# Reshaping a minibinder's interface with polyketide cyclase

An alanine on a surface helix of the target, a polyketide cyclase, offers a partner both a small methyl group to pack against and a backbone within reach of a hydrogen bond. The rest of the site combines leucines and glutamines near the N-terminus with a patch of mixed charge. The binder is a 73-residue miniprotein that meets this surface with its second and third helices. All structures and changes in binding described here are computed predictions, not experimental observations.

Target sequence: MVSSPELLYTQQVRTYLKELERGDVAAICALFAPDAQIFSPFLGWMQAAPFFAKVSEASGESTITPIDICVSTTGARRATGYFIYDWVLKDGSAVRFECVDVFEFDANGLVERMIIVYDTYPIRSTVGDKYA

Starting binder: SLPDRLADELAEKVRRWQRREGAPDVAYVMLNAVGTYRRAAAGAPPAEVRARLREAKEMIREFAREAGLTINL

Computed backbone of the complex, before any changes:
Amino acid sequence: MVSSPELLYTQQVRTYLKELERGDVAAICALFAPDAQIFSPFLGWMQAAPFFAKVSEASGESTITPIDICVSTTGARRATGYFIYDWVLKDGSAVRFECVDVFEFDANGLVERMIIVYDTYPIRSTVGDKYA
Amino acid sequence: SLPDRLADELAEKVRRWQRREGAPDVAYVMLNAVGTYRRAAAGAPPAEVRARLREAKEMIREFAREAGLTINL
């Protein structure tokens, strides 16, 4: 049985994946607390707004295929989104990877931290210098 | 501001609906979506503010439908 906070976290993750696919930076950032931090394997820790600005600058079109969304069993304000990312960069190169994003929410339902988890090894030659 | 006024009006409609429907859990998600709209539309030109309002309304209607309910906005 999903509680009201867990229903919210699930819907926030669904919205995030939809807006990430659309590339709507303002809508993405509106899900995050003002000082929210993102960990990405290529960029390290960044504040959400500059992070998503960099993603937008590097990106052409993308497809997100959601696989599942899970909520914490520990009572923590945490959920995960598991999906396939077909990411096309502005230079036309493309990468495909399975990704798990870990979302931690504040008491107001905003994302205060997100950790992006995927294996960089297969794609680092294609992606690594596009964020530099 | 225009986005604040439109968000307040939308939230009022959701709260009125919530009272009629017996305070369903999905109303909590709807009110959060109004907050998201307010933040996304902050500082945007009026045309974008209105376009984002239409999107927020459709999202809220979808939340209602997923819960087996209907909301008029």
């Amino acid at each position: 049985m999903v509680s009201s906070p867990e229903l919210l976290y699930t819907q926030q993750v669904r919205t995030y994946l939809k807006e990430l696919e659309r590339g709507d930076v303002a809508a993405i950032c509106a899900l995050f607390a003002p000082d929210a931090q993102i960990f990405s394997p290529f960029l390290g820790w960044m504040q959400a707004a500059p992070f998503f600005a960099k993603v937008s600058e590097a990106s052409g079109e993308s497809t997100i295929t959601p696989i599942d969304i899970c909520v914490s069993t520990t009572g923590a304000r945490r959920a995960t989104g598991y999906f396939i990312y077909d990411w096309v960069l502005k230079d036309g190169s493309a990468v495909r990877f399975e990704c798990v994003d870990v979302f931690e929410f504040d008491a107001n339902g905003l994302v205060e931290r997100m950790i992006i988890v995927y294996d960089t090894y297969p794609i680092r030659s294609t992606v690594g210098d596009k964020y530099a | 501001s225009l986005p604040d006024r439109l968000a307040d009006e939308l939230a009022e409609k959701v709260r009125r609906w919530q009272r009629r429907e017996g305070a369903p859990d999905v109303a909590y998600v709807m009110l959060n979506a109004v907050g998201t709209y307010r933040r996304a539309a902050a500082g945007a030109p009026p045309a974008e503010v209105r376009a984002r309002l239409r999107e927020a309304k459709e999202m809220i209607r979808e939340f209602a439908r997923e819960a087996g309910l209907t909301i008029n906005l």

On binder helix 2, Tyr28, Val29 and Asn32 gather around target Leu8, while Thr36 and Arg39 meet the alanine, target Ala30. On helix 3, Arg52 and Glu55 pair with target Asp24 and Arg22, respectively. Each trial makes replacements in the baseline, the best binder so far, and is judged against it.

## Trial 1: R39F

R39F ranks far lower than the starting design. Binder Arg39 lies against target Ala30 and hydrogen-bonds to its backbone, a bond that a phenyl ring cannot donate. Losing it is a plausible cause, although the variant cannot be placed reliably on the target, so its contacts are unknown. The baseline stays.

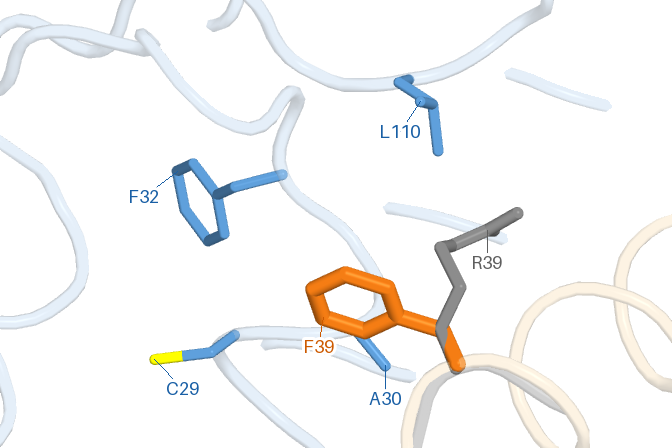
R39F overlaid on the baseline pose, with the old side chain gray, the new one orange, and target Cys29, Ala30, Phe32 and Leu110 blue. Dashes in these pictures mark polar contacts in a single prediction; only those that persist from model to model count as bonds in the text.

## Trial 2: T36Y and R39W

With T36Y and R39W, predicted affinity decreases sharply. Binder Thr36 and Arg39 both rest on target Ala30, and no dependable complex emerges once they become large aromatics. Crowding around the alanine or loss of the backbone hydrogen bond could be responsible. Neither replacement is kept.

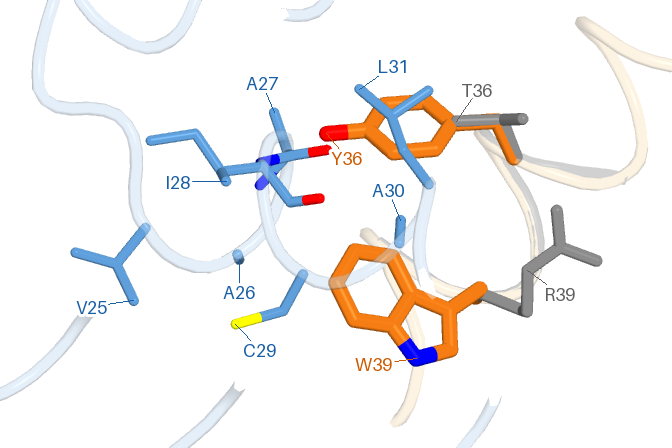
T36Y and R39W superimposed on the baseline pose, beside target residues Val25 through Leu31.

## Trial 3: N32Y, R39V and E66S

Together, N32Y, R39V and E66S are expected to reduce affinity greatly. In the baseline, binder Asn32 touches target Leu8 and hydrogen-bonds to Gln12, while binder Glu66 only grazes target Gln11. The variant's placement is uncertain. Because it replaces the hydrogen-bonding side chains of both Asn32 and Arg39, the damage may lie mainly on helix 2. The set is discarded.

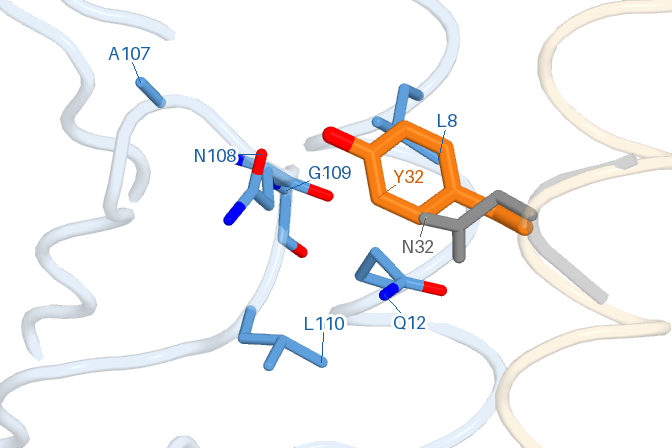
N32Y laid onto the baseline pose, with target Leu8, Gln12 and Ala107 through Leu110.

## Trial 4: T36I

T36I alone ranks much lower. Binder Thr36 sits against target Ala30, and isoleucine keeps its branched shape while trading the hydroxyl for an ethyl group. That looks mild beside an alanine, yet it leaves no trustworthy binding geometry, and the contacts do not explain why. Threonine stays.

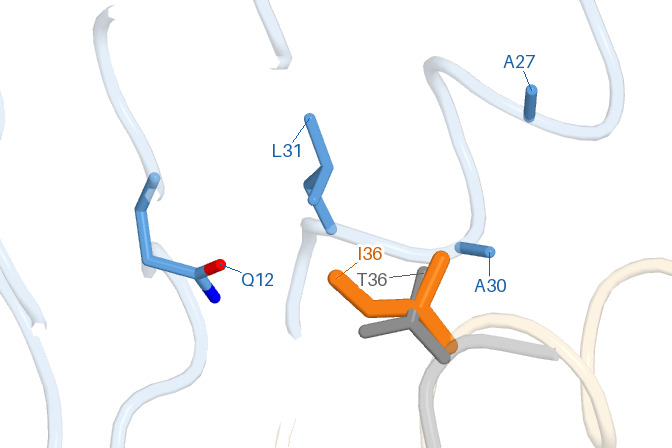
T36I overlaid on the baseline pose, among target Gln12, Ala27, Ala30 and Leu31.

## Trial 5: A51R

Predicted affinity increases with A51R. Binder Ala51, on helix 3, has no consistent contact with the target, and the new arginine lies near target Arg22. Two positive charges would ordinarily repel, so the contacts do not account for the gain. A51R enters the baseline.

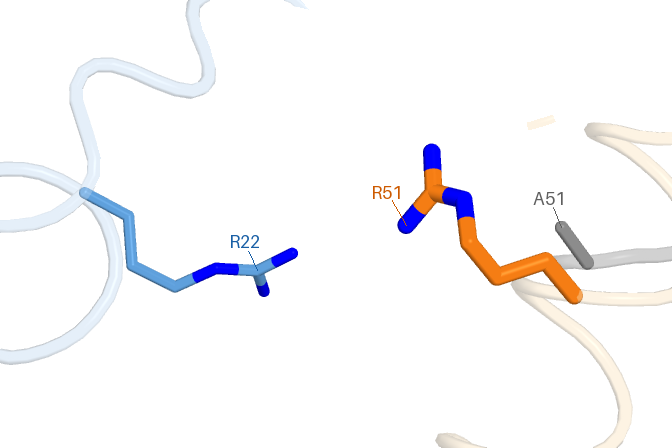
A51R shown with target Arg22.

## Trial 6: V29F and R52F

The pair V29F and R52F ranks far below the new baseline. Binder Val29 nestles among target Leu7, Leu8 and Gln11, and binder Arg52 forms a salt bridge with target Asp24. Phenylalanine may be too large for the first site and cannot supply the charge for the second. With no reliable model of the complex, either could be the cause, and both are dropped.

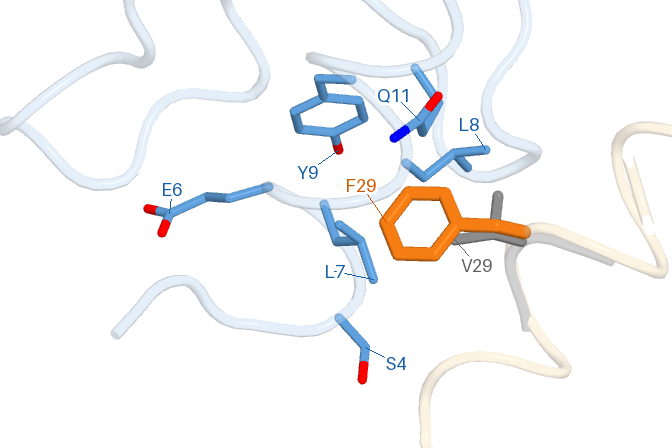
V29F superimposed on the baseline pose, near target Ser4, Leu7, Leu8 and Gln11.

## Trial 7: Y28W and A33M

Y28W with A33M is expected to enhance affinity greatly. Binder Trp28 keeps the tyrosine's contacts with target Ser4 and Leu8 and extends to Pro5. Binder Met33 reaches target Gln11, where alanine made no lasting contact, and binder Phe63 now also meets target Leu7.

Broader burial of the target's N-terminal helix is a likely explanation, though this trial cannot divide the credit. Both replacements are carried forward.

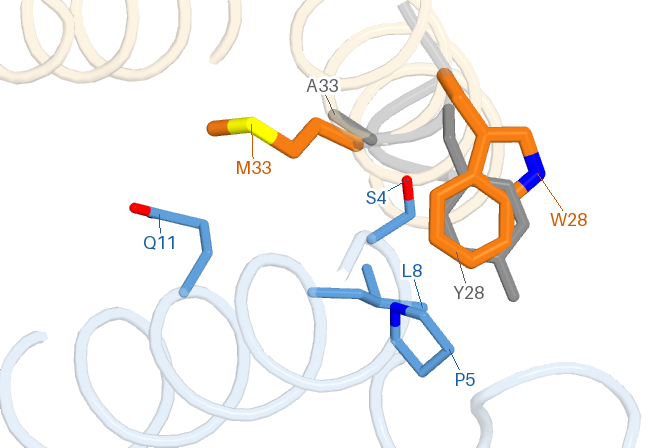
Y28W and A33M with target Ser4, Pro5, Leu8 and Gln11.

## Trial 8: R39E

R39E brings a large decrease in predicted affinity. Glutamate is shorter than arginine, opposite in charge and unable to donate a hydrogen bond to the backbone of target Ala30. As with phenylalanine, the binder finds no convincing position. Similar results from such different side chains suggest that arginine's reach and donor groups matter, and it is retained.

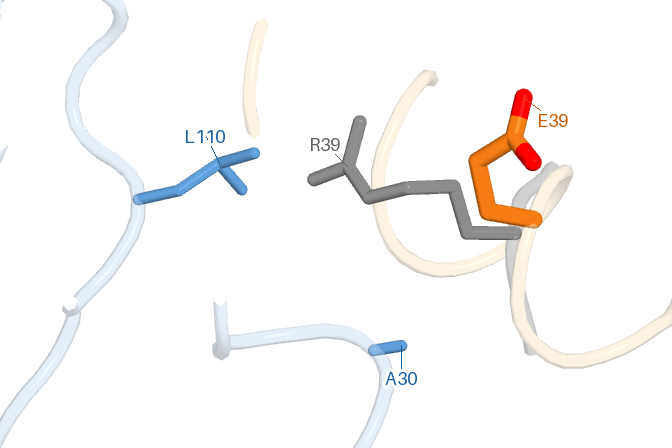
R39E laid onto the baseline pose, beside target Ala30 and Leu110.

## Trial 9: W28Y, A40W and F63D

Combining W28Y, A40W and F63D ranks far lower. Binder Trp28 covers target Ser4, Pro5 and Leu8 in the baseline, binder Ala40 skims target Ala26, Ala27 and Ala30, and binder Phe63 lies on target Leu7 and Gln11. Tryptophan may crowd the alanines, and aspartate would put a charge beside a leucine. The variant's geometry is too uncertain to check either idea, and the baseline stands.

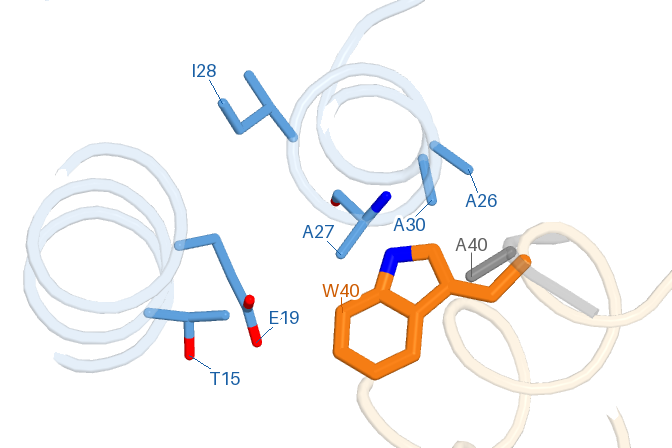
A40W overlaid on the baseline pose, near target Thr15, Glu19, Ala26, Ala27 and Ala30.

## Trial 10: A40M

A40M is expected to reduce affinity. Methionine reaches further than alanine, contacting target Thr15, Glu19, Ala27 and Ala30. Binder Thr36 gains a hydrogen bond to target Gln12, and binder Arg52 a salt bridge to target Glu19.

However, Thr36 leaves target Ala30 and Leu31, binder Val29 loses target Gln11, and binder Glu48 approaches the like-charged target Asp24. The added bulk seems to disturb more useful packing than it supplies, so alanine stays.

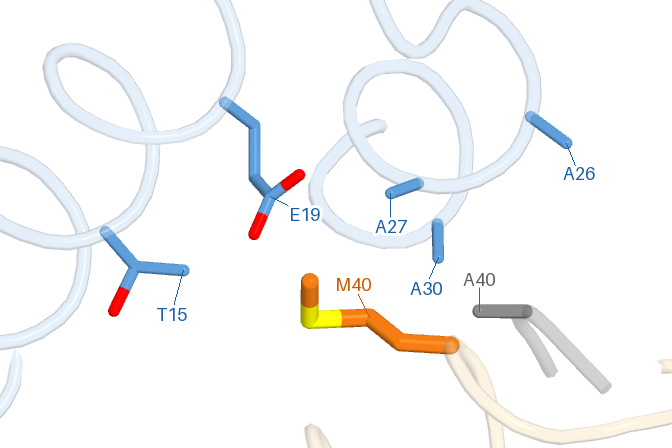
A40M among target Thr15, Glu19, Ala26, Ala27 and Ala30.

## Trial 11: W28Y, M59D and A67Q

The variant carrying W28Y, M59D and A67Q ranks higher. Binder Tyr28 gives up target Pro5 but holds Ser4 and Leu8. At binder position 59, methionine's packing against target Thr15 gives way to an aspartate salt bridge with target Lys18, albeit near the negative Glu19. Binder Gln67 brushes target Leu7, where alanine had no regular partner, and binder Thr36 loses target Leu31.

The salt bridge is an appealing explanation, but it is not tested alone. All three replacements join the baseline.

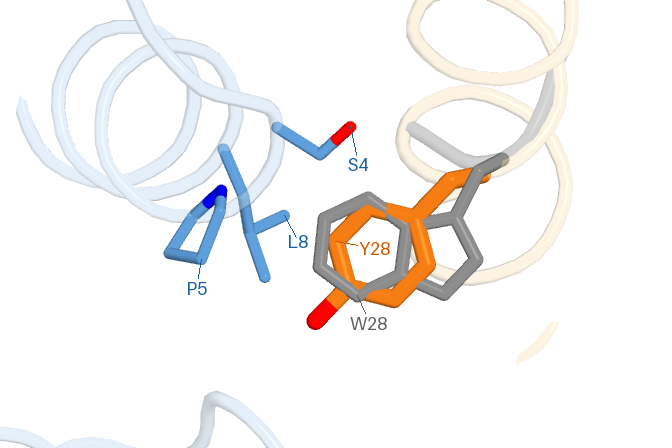
W28Y with target Ser4, Pro5 and Leu8.

## Trial 12: R51S, E55I and F63Y

Predicted affinity decreases steeply with R51S, E55I and F63Y. Binder Ser51 makes no sustained contact, and Ile55 merely grazes target Arg22, with which glutamate formed a salt bridge. Binder Tyr63 keeps target Gln11 but loses Leu7. The whole binder shifts, and its Asp25 stops packing against target Ser4.

The lost ion pair, the lost leucine contact and the removal of the favorable Arg51 could all contribute. None of the three replacements is adopted.

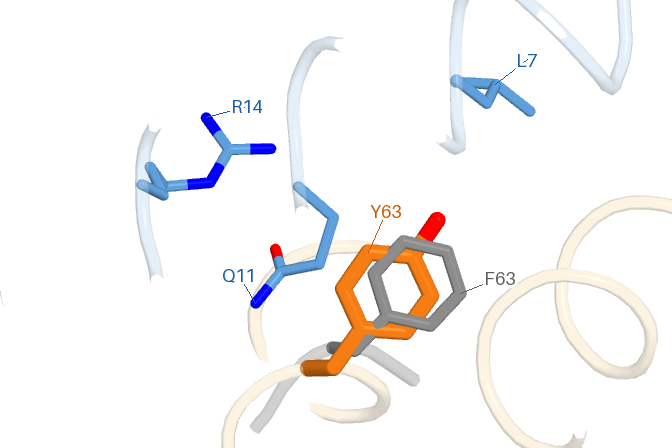
F63Y beside target Leu7, Gln11 and Arg14.

## Trial 13: R52K, F63L and E66F

R52K, F63L and E66F together rank much lower. Binder Lys52 preserves the salt bridge to target Asp24, but binder Leu63 retains only target Gln11, losing Leu7. Binder Glu66 pairs with target Arg14 in this baseline, and phenylalanine substitutes simple packing for that attraction. Binder Arg39 also loses its packing against target Ala30.

New contacts from binder Val26, Ala40 and Arg51 to target Leu7, Ala27 and Asp24, respectively, apparently fail to compensate. The baseline is unchanged.

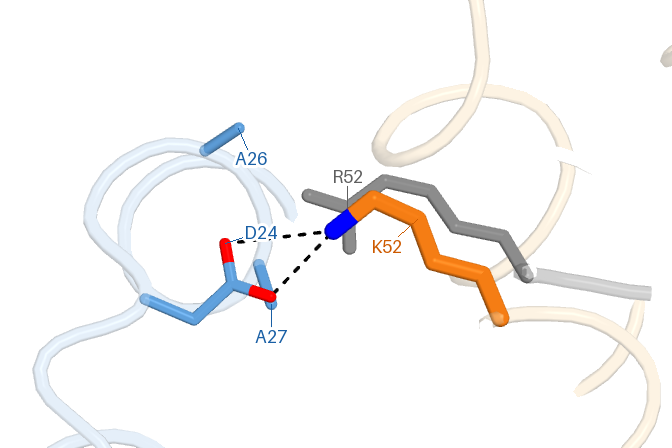
R52K with target Asp24, Ala26 and Ala27.

## Trial 14: V29A, R39D and R52Q

A large reduction in affinity is expected from V29A, R39D and R52Q. Alanine offers less surface than valine to target Leu7, Leu8 and Gln11, aspartate cannot donate to the backbone of target Ala30, and glutamine has no charge to pair with target Asp24. Separate parts of the interface probably weaken at once, and no credible docking remains. The set is rejected.

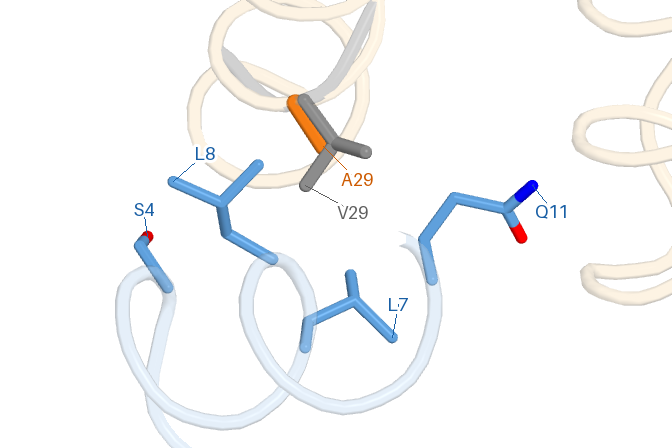
V29A superimposed on the baseline pose, with target Ser4, Leu7, Leu8 and Gln11.

## Trial 15: V29I, R39Y and F63P

With V29I, R39Y and F63P, the design ranks far lower. Isoleucine adds bulk where binder Val29 meets the target's leucines, and tyrosine displaces the arginine bonded to target Ala30. Proline removes the ring lying on target Leu7 and Gln11 and may distort binder helix 3. The complex is too poorly defined to separate these effects, and the baseline holds.

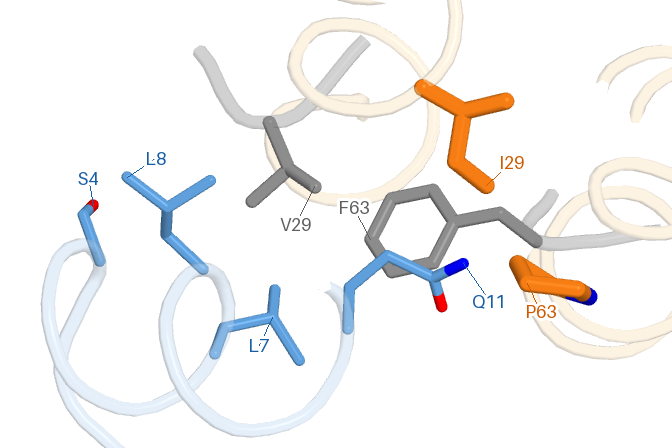
V29I and F63P laid onto the baseline pose, near target Ser4, Leu7, Leu8 and Gln11.

## Trial 16: Y28T and T36F

Y28T plus T36F decreases predicted affinity. Binder Thr28 loses target Leu8 and scarcely reaches Ser4. Binder Phe36, in contrast, spreads beyond target Ala30 to Thr15, Ala27 and Leu31, and binder Glu55 and Asp59 no longer sit close to like charges.

An aromatic ring can therefore be accommodated at position 36, though its own effect is unknown. Uncovering target Leu8 may outweigh any benefit. Neither replacement is kept.

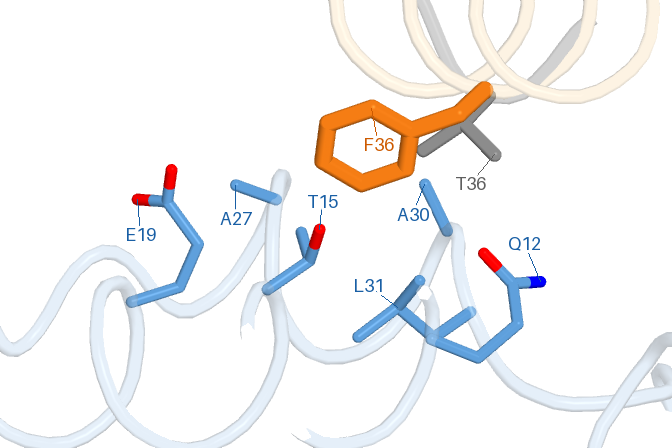
T36F among target Gln12, Thr15, Glu19, Ala27, Ala30 and Leu31.

## Trial 17: Y28L, M33N and T36F

The combination of Y28L, M33N and T36F ranks lower. Binder Phe36 makes the same broad contacts as in the previous trial, with the same relief of nearby like charges. Binder Leu28, although hydrophobic, also misses target Leu8 and only brushes Ser4, while binder Asn33 loses methionine's contact with target Gln11.

This hints that position 28 needs the reach of an aromatic ring, but the shared T36F clouds the inference. The baseline stays.

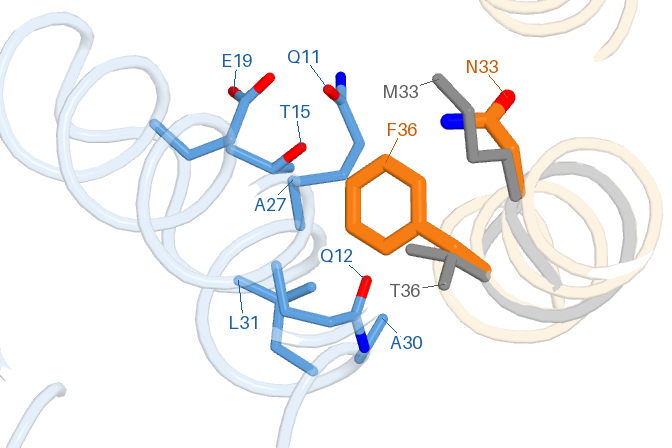
T36F and M33N with target Gln11, Gln12, Thr15, Glu19, Ala27, Ala30 and Leu31.

## Trial 18: M33V

M33V is expected to reduce affinity. The short, branched valine hardly reaches target Gln11, and binder Thr36 and Arg39 both lose their packing against target Ala30. In exchange, binder Tyr37 hydrogen-bonds to target Glu19, and binder Thr36 and Ala40 meet target Leu31 and Ala27, respectively. This single replacement suggests that methionine's length is useful, and Met33 is retained.

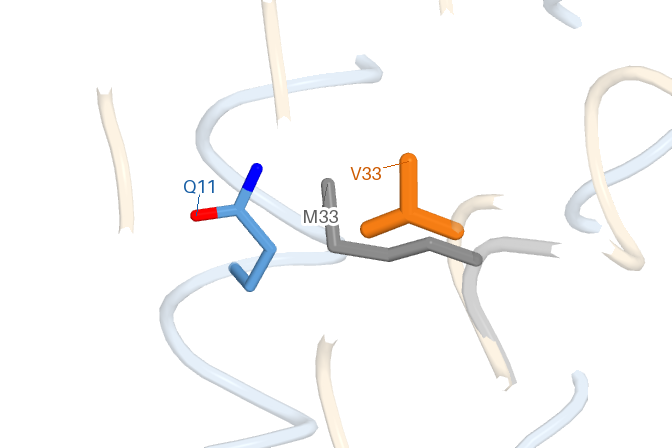
M33V beside target Gln11.

## What this target wants from a binder

The best design overall comes from trial 11. It carries A33M, A51R, M59D and A67Q, ranks far higher than the start, and has a confidently modelled interface.

Final binder: SLPDRLADELAEKVRRWQRREGAPDVAYVMLNMVGTYRRAAAGAPPAEVRRRLREAKEDIREFAREQGLTINL

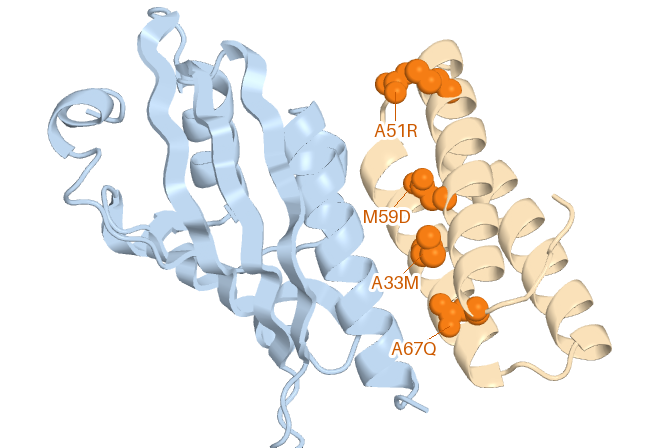
The whole final complex, with the target pale blue, the binder pale orange and the side chains that differ from the start as orange spheres.

The predictions favor close coverage of the target's N-terminal helix around Leu7, Leu8 and Gln11. The binder supplies it with an aromatic residue at 28, a compact valine at 29, a long methionine at 33 and phenylalanine at 63. Binder Asp25 and Asn32 add hydrogen bonds to target Ser4 and Gln12, respectively.

At target Ala30, they favor binder Arg39 for its backbone hydrogen bond, flanked by the small Thr36 and Ala40. Along binder helix 3 they favor complementary charges, with Arg52, Glu55, Asp59 and Glu66 facing target Asp24, Arg22, Lys18 and Arg14, in that order. Binder Arg51 also helps, for reasons the contacts leave unclear.

The predictions argue most firmly against replacing binder Arg39, and single replacements also disfavor isoleucine at 36, methionine at 40 and valine at 33. Changing Val29 or Phe63, losing the ring at 28 and removing salt bridges look unfavorable too, although that evidence comes only from combined replacements. Extra contacts do not reliably increase predicted affinity when they come at the expense of existing ones.